# Side-chain replacements in a nanobody against a HicB-like antitoxin

The target was the HicB-like antitoxin of toxin-antitoxin system domain-containing protein from Secundilactobacillus oryzae.

Target sequence: MNTDLVSYPALFTPIANEHFLVSFPDIPGAFATANNLQDAFSVAVNTLGTLATKEKELPAPSALSCPQIELDGSMTVLITADVSNIKSPPNKKGF

Starting nanobody, numbered sequentially along the chain: QVQLQESGGGLVQPGGSLRLSCAASGTILSIHDVGWYRQAPGKERELVASIFSGGSTFYAESVEGRFTISRDNVKNTLYLQMNSLKPEDTAMYYCRDYNTRSWGQGTQVTVSS

The two are predicted to dock like this:
């Protein structure tokens, strides 16, 4: 069984009503919103997976030595997506 | 070296308007995810508005309809147009480049009757 994994730091920024804005510092334009913290992890994995299937090459990921809480209460966490089933480029745009 | 420099803050009456600017060097704002944050005394910094490299925007609920984020790609400058200002908008406002994780030094906005 072959497993192709991509891992990138994601930034979870708190917004109103315990929602989150999910973004990827290494991948400009990659963002989504989430309804709660659990959803933010799922949204991040899906967003990264979609980008990996749409883009031939992603920018190199930054190292993340440990999770960080920023001045605005946002968190940087490592997100890993499994892209082992990708055979050809997708035909539609992401998000 | 990335440098972000805010300007345009000041004292304004409730209901007034201000336009903040953030001039950038060492980074290209048009291809990055950038935004404005604010911090009132004793509070954490909070996101006010973001503009992503593709042009999509996000606004905090408390400012939606009153504030507009934009950028000028030729001048490499991010803007925040603030209309219908309220005393609760009083804060130090900061520019941020999410992709370089850089912050500006801040510009003070004070809304007082």
């Amino acid at each position: 069984m072959n497993t192709d994994l991509v891992s990138y730091p994601a930034l979870f920024t708190p917004i109103a009503n315990e929602h989150f804005l999910v973004s990827f510092p290494d991948i400009p334009g990659a963002f989504a919103t989430a309804n709660n913290l659990q959803d933010a992890f799922s949204v991040a994995v899906n967003t990264l997976g979609t980008l990996a299937t749409k883009e031939k090459e992603l920018p190199a990921p930054s190292a993340l030595s440990c999770p960080q809480i920023e001045l605005d209460g946002s968190m940087t966490v490592l997100i890993t997506a499994d892209v082992s089933n990708i055979k050809s480029p997708p035909n539609k745009k992401g998000f | 070296q990335v440098q972000l420099q805010e300007s345009g803050g000041g004292l304004v009456q409730p209901g007034g308007s201000l336009r903040l600017s953030c001039a950038a060097s060492g980074t290209i704002l048009s291809i990055h995810d950038v935004g404005w944050y604010r911090q009132a005394p004793g509070k954490e910094r909070e996101l006010v508005a973001s503009i992503f490299s593709g042009g999509s925007t996000f606004y905090a609920e408390s400012v939606e309809g009153r504030f507009t984020i934009s950028r000028d790609n030729v001048k490499n400058t991010l803007y925040l147009q603030m209309n219908s200002l309220k005393p609760e908008d009083t804060a130090m406002y900061y520019c941020r480049d999410y992709n370089t994780r850089s912050w500006g030094q801040g510009t003070q906005v004070t809304v007082s009757s």

All structures and binding outcomes described here were computed predictions, and none was measured experimentally.

## D33->E/F58->Y

In the starting binder, D33 of CDR1 lay against target P28 and hydrogen-bonded to the backbone of target G29, while F58 of CDR2 rested on target I15. Predicted affinity decreased with these two replacements, and the binder could no longer be placed reliably. The longer glutamate may have misaligned the hydrogen bond, but the tyrosine's added hydroxyl could also have been responsible.

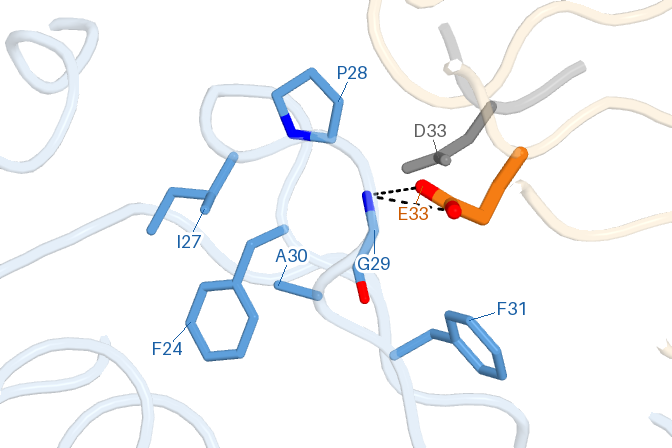
D33->E near target P28, G29 and A30, with the old side chain gray, the new one orange and target residues blue. Each close-up shows one of several predicted models, with close polar atoms joined by dashes; the description keeps to bonds found in a majority of the models.

## I31->G/S53->A

Binder I31 in CDR1 only grazed target P28, whereas S53 in CDR2 packed against that proline and hydrogen-bonded to the target G29 backbone. The pair was predicted to boost binding, and this design became the incumbent.

G31 remained marginal, and A53 kept the proline contact without the hydrogen bond, which therefore appeared dispensable. In CDR3, Y98 gained contact with target L11 and N99 lost its packing against target P25. Smaller side chains may have let the loops settle differently, although neither replacement could be credited alone.

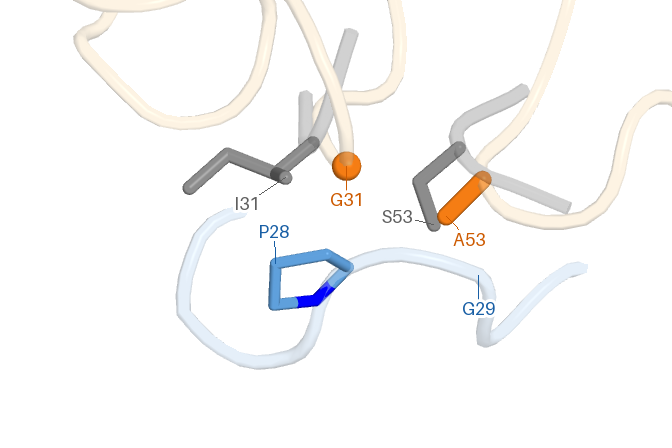
S53->A and I31->G beside target P28 and G29.

## S56->Q/F58->I

Two CDR2 residues were replaced: S56, which touched target F31, and F58, which touched target I15. Predicted affinity was essentially unchanged, so the incumbent stayed. Q56 still met F31, and I58 shifted to target L21 and F31. Binder E61 reached target A16, while binder R101 lost its packing on target P25. One set of contacts seemed to have been traded for another of similar value.

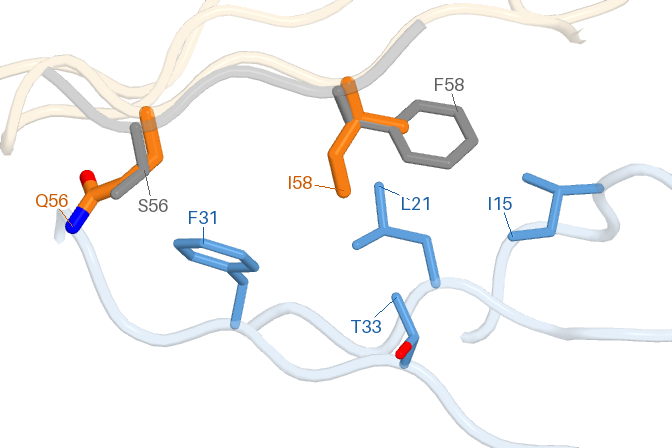
F58->I and S56->Q with target I15, L21, F31 and T33.

## D33->I/A53->S

This design put isoleucine in place of binder D33, the partner of the target G29 backbone, and returned A53 to serine. Both old residues touched target P28. Predicted affinity fell sharply, and no dependable binding mode emerged. Serine at 53 had been compatible with the starting complex, so suspicion fell mainly on isoleucine, whose side chain cannot form hydrogen bonds.

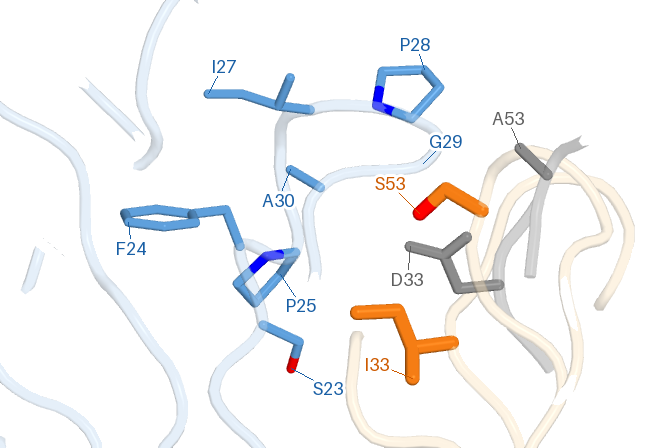
D33->I and A53->S near target I27, P28, G29 and A30.

## F58->S/R101->L

Binder F58 contacted target I15. R101 in CDR3 had three target partners: it lay against P25, formed a salt bridge with D26 and hydrogen-bonded to S62. Replacing both left predicted affinity about level, and the design was not kept.

S58 made no lasting contact, and L101 retained only P25. Binder N99 and W103 gained packing against target P25 and D72, respectively. These gains may have offset the losses, or the arginine's polar contacts may have been worth little, as is common where water competes for them.

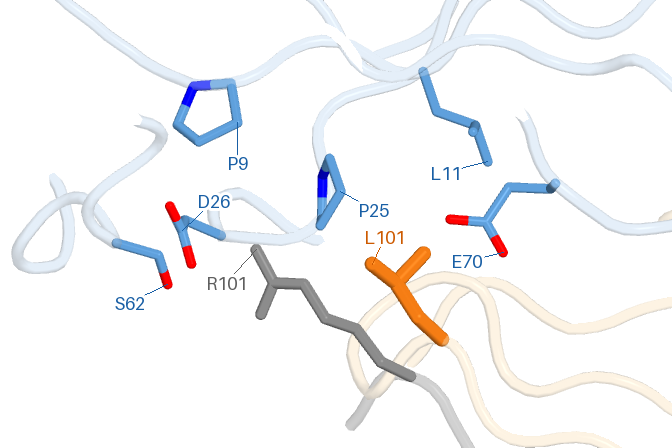
R101->L with target P25, D26 and S62.

## A53->S/Y98->Q

Binder A53 sat against target P28, and Y98 against target L11. Their replacement was predicted to destabilize the complex. S53 kept the proline contact but did not recover its original hydrogen bond, and Q98 only brushed target L11 and P25. A polar, flexible glutamine was plausibly a poor match for these nonpolar residues, though the serine may have contributed.

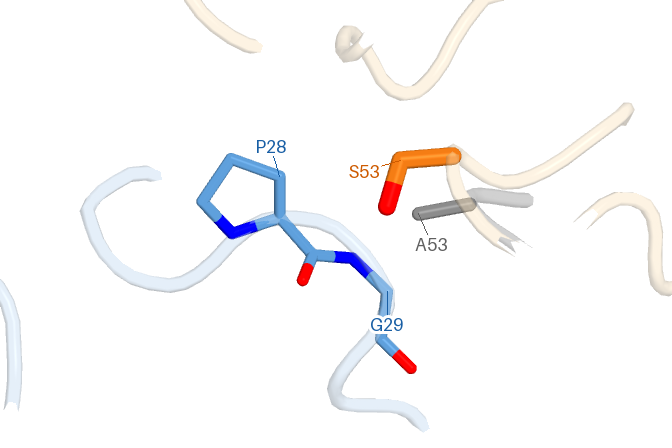
A53->S beside target P28 and G29.

## F52->W/F58->L

In CDR2, F52 packed against target L21 and F31, and F58 against target I15. Little change in predicted affinity followed, and the incumbent was retained. W52 kept both partners and added target S23, whereas L58 only skimmed target L21 and T33. Framework L47 lost target T13. The site appeared to have room for a larger aromatic ring at 52, with no net benefit in this pairing.

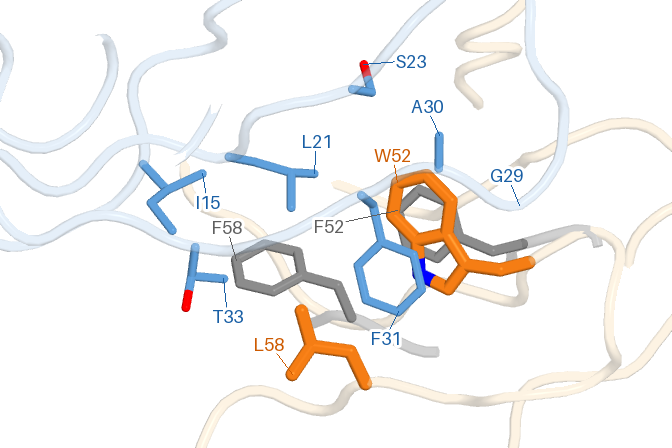
F52->W and F58->L among target I15, L21, S23, F31 and T33.

## F52->L/Y98->M

Here the binder gave up two aromatic rings: F52, which lay on target L21 and F31, and Y98, which lay on target L11. A large decrease in predicted affinity resulted, with no trustworthy placement of the binder. Both new residues were nonpolar, which suggested that shape mattered as well as hydrophobicity at one or both positions.

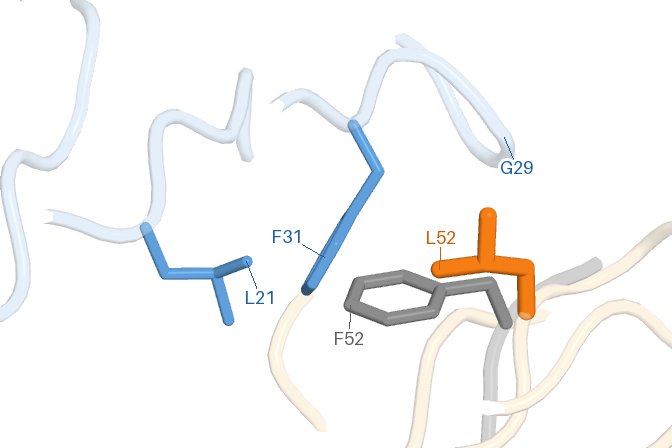
F52->L with target L21, G29 and F31.

## D33->N/F58->Y

Binder D33, in contact with target P28 and G29, became its neutral amide counterpart, and F58, next to target I15, became tyrosine. The design was predicted to diminish binding greatly, and its docking was uncertain. Asparagine is close to aspartate in size, so the carboxylate itself may have mattered. However, Y58 had also accompanied E33, and a penalty from the tyrosine could not be excluded.

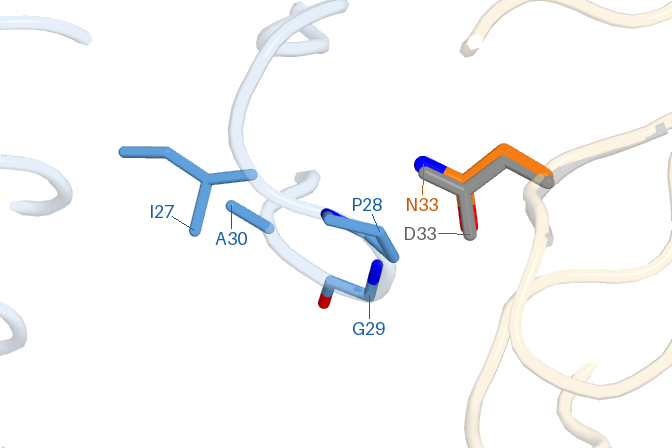
D33->N laid onto the earlier design's pose, near target P28, G29 and A30.

## D33->L/R101->I

Aliphatic residues replaced binder D33, which held target P28 and G29, and R101, which engaged target P25, D26 and S62. Predicted affinity fell steeply, and the complex was too uncertain for contacts to be assigned. Because the similar leucine had been tolerated at 101, loss of the aspartate was the likelier cause.

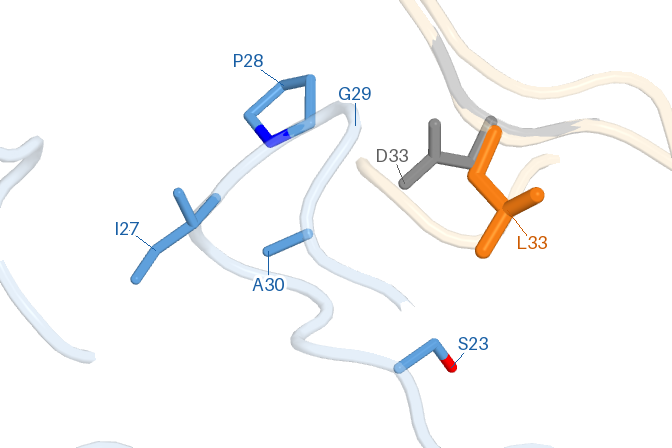
D33->L superimposed on the earlier design's pose, with target S23, P28 and G29.

## S56->W/R96->Q

Binder S56 touched target F31, while R96 in CDR3 made only glancing contact with target L11 and D72 in the incumbent. With these replacements, predicted affinity decreased. W56 found no partner beyond F31, Q96 had no persistent contact, and binder Y98 came away from L11. Removing a positive charge near target E70 and D72 may have been costly, as may the bulk of the tryptophan.

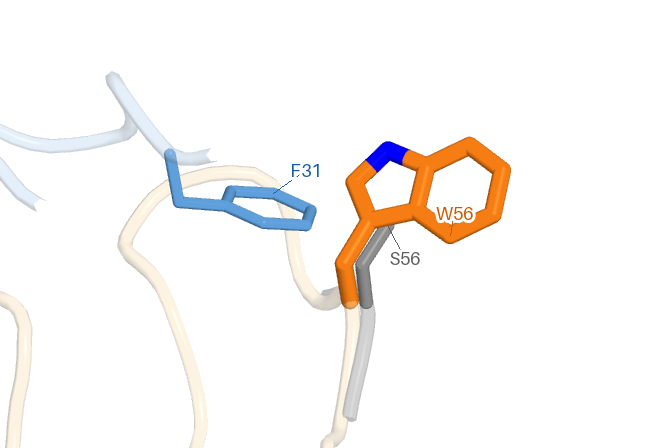
S56->W beside target F31.

## S50->V/R101->T

S50 in CDR2 lay at the fringe of target L21, and binder R101 contacted target P25, D26 and S62. The design was predicted neither to stabilize nor to destabilize the complex appreciably, and it was set aside. V50 remained peripheral, and T101 held none of the arginine's partners. This again implied that the contacts at 101 contributed little overall.

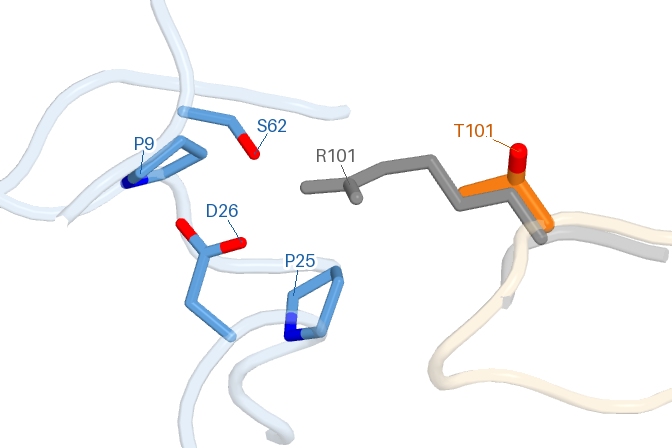
R101->T with target P9, P25, D26 and S62.

## F58->I/Y98->I

Isoleucine replaced both binder F58, which rested on target I15, and Y98, which rested on target L11. Predicted affinity rose markedly, making this design the incumbent, with G31 and A53 carried along.

I98 packed against both L11 and P25 of the target, and binder R96 gained a salt bridge to target D72, now pairing with both it and E70. I58 only grazed target L21 and T33, and binder L47 lost target T13. A compact, branched side chain at 98 probably fitted the nonpolar patch better and may have let R96 approach the acidic pair. The earlier neutral result with I58 supported this reading, but no design isolated I98.

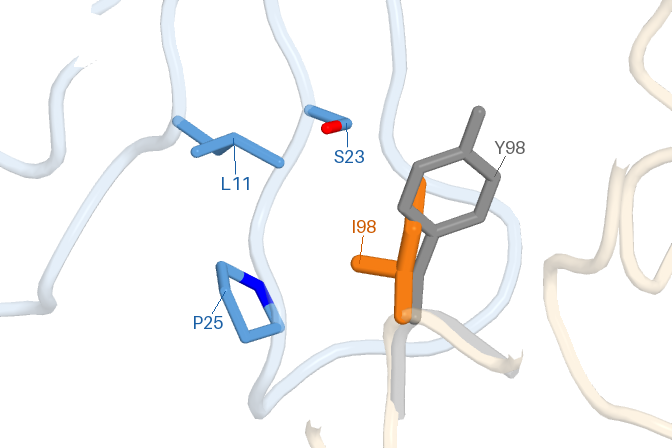
Y98->I with target L11, S23 and P25.

## F52->W/A53->Y

Two neighbouring CDR2 residues of the new incumbent were enlarged: F52, on target L21 and F31, and A53, on target P28. The change was predicted to diminish binding. W52 again added target S23 and Y53 kept P28, but binder I98 lost target L11. As tryptophan had been tolerated before, the tyrosine or the combined bulk may have shifted the binder enough to loosen CDR3.

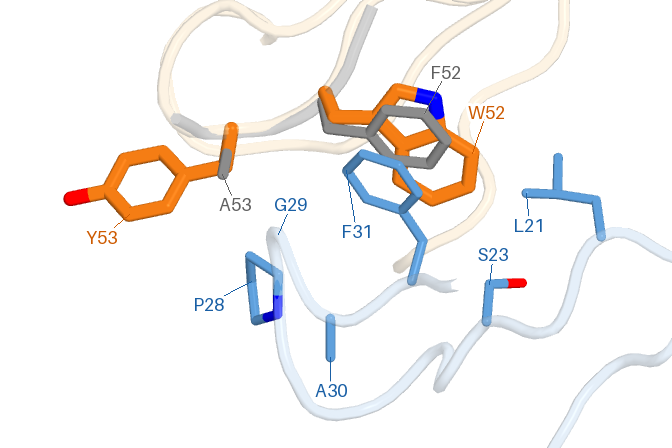
F52->W and A53->Y near target L21, S23, P28 and F31.

## D33->E/R96->F

Binder D33 engaged target P28 and G29, and R96 formed salt bridges with target E70 and D72. Replacing them was predicted to destabilize the complex severely, leaving no credible binding geometry. Phenylalanine could not pair with the acids, and glutamate had already featured in an unfavourable design, so two polar anchors may have been disturbed at once.

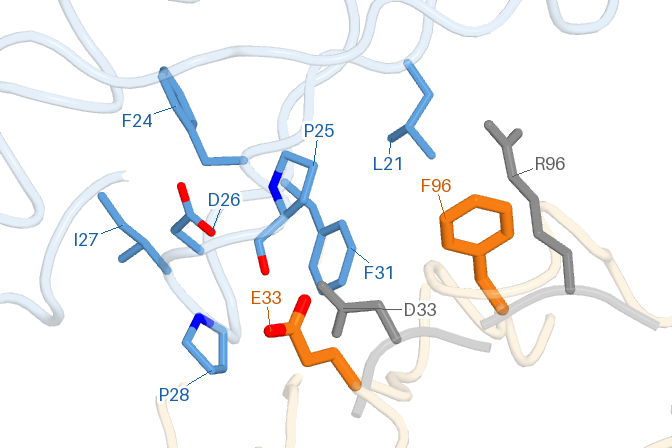
D33->E and R96->F, with target residues including P25, D26, P28 and F31.

## F52->M/R96->S

This design removed the ring of binder F52 from target L21 and F31, and the charge of R96 from target E70 and D72. Predicted affinity fell. M52 held only F31, and S96 had no stable partner.

The framework contacts also rearranged: Y37 and R45 lost their packing on the target loop bearing L71 and D72, E44 moved against it, and L47 regained target T13. These new contacts apparently did not compensate for the lost salt bridges and thinner packing.

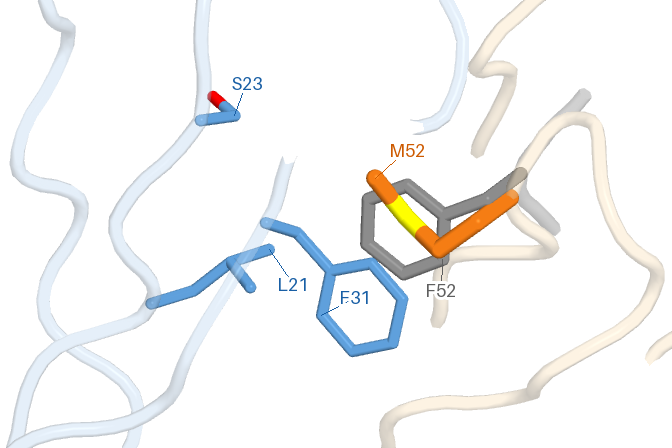
F52->M with target L21, S23 and F31.

## F52->Y/R96->Q

Binder F52, against target L21 and F31, gained a hydroxyl, while R96, paired with target E70 and D72, became glutamine. Predicted affinity decreased substantially. Y52 preserved both contacts, but Q96 made no steady one and binder I98 lost target L11. The missing salt bridges offered a likely reason, although the contacts did not explain why the penalty exceeded that of the preceding design.

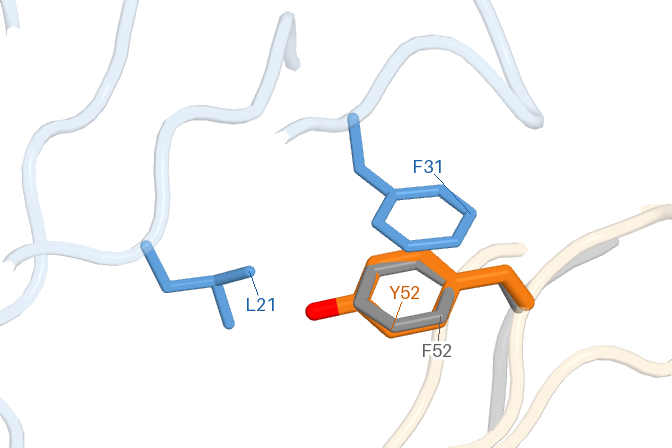
F52->Y beside target L21 and F31.

## F52->R/A53->K

Positive charges replaced binder F52, which touched target L21 and F31, and A53, which touched target P28. The pair was predicted to diminish binding strongly. R52 lay against F31 and hydrogen-bonded to its backbone but lost L21, while K53 stayed on P28. Binder S56 left F31, and the salt bridges from binder R96 to target D72 and from binder R101 to target D26 disappeared. Long, charged side chains probably suited this nonpolar surface poorly and disturbed the wider interface.

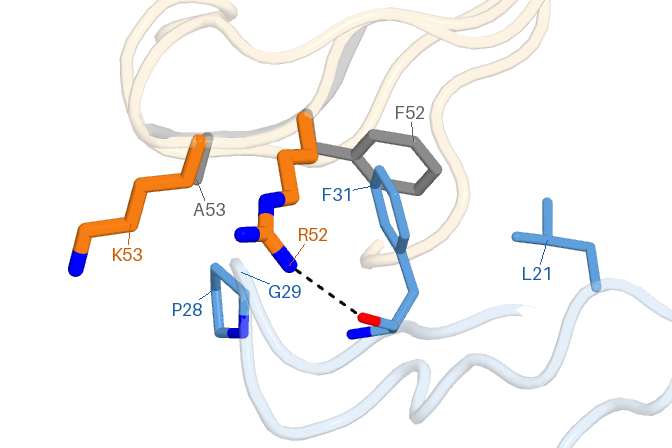
F52->R and A53->K near target L21, P28, G29 and F31.

## The final design: I31->G/S53->A/F58->I/Y98->I

The best design carried these four replacements. Its predicted affinity was far higher than that of the starting nanobody, and its interface was modelled with moderate confidence.

Final sequence: QVQLQESGGGLVQPGGSLRLSCAASGTILSGHDVGWYRQAPGKERELVASIFAGGSTIYAESVEGRFTISRDNVKNTLYLQMNSLKPEDTAMYYCRDINTRSWGQGTQVTVSS

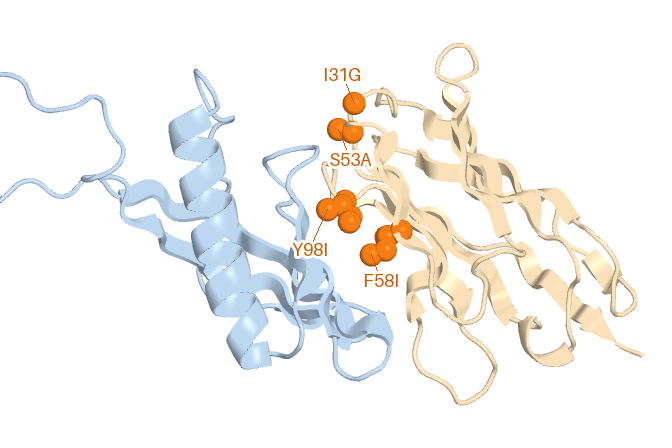
The whole final complex, with the target pale blue, the binder pale orange and the side chains that differ from the start as orange spheres.

## What the predictions favoured

Because replacements came in pairs, preferences at single positions remained inferences. The predictions favoured two polar anchors on the binder: aspartate at 33, against target P28 and the G29 backbone, and arginine at 96, facing target E70 and D72. They also favoured two nonpolar contacts: phenylalanine, or possibly tryptophan, at 52 over target L21 and F31, and a branched isoleucine at 98 against target L11 and P25. Small residues at binder 31 and 53 suited the approach to target P28, and framework Y37, R45 and W103 supported the interface around target D72. Binder positions 58 and 101 accepted several side chains, although tyrosine at 58 appeared only in unfavourable designs.

The changes to avoid, judged by predicted affinity, were any replacement of binder D33 or R96, loss of the aromatic ring at 52, bulk or charge at 53, and flexible glutamine or methionine at 98.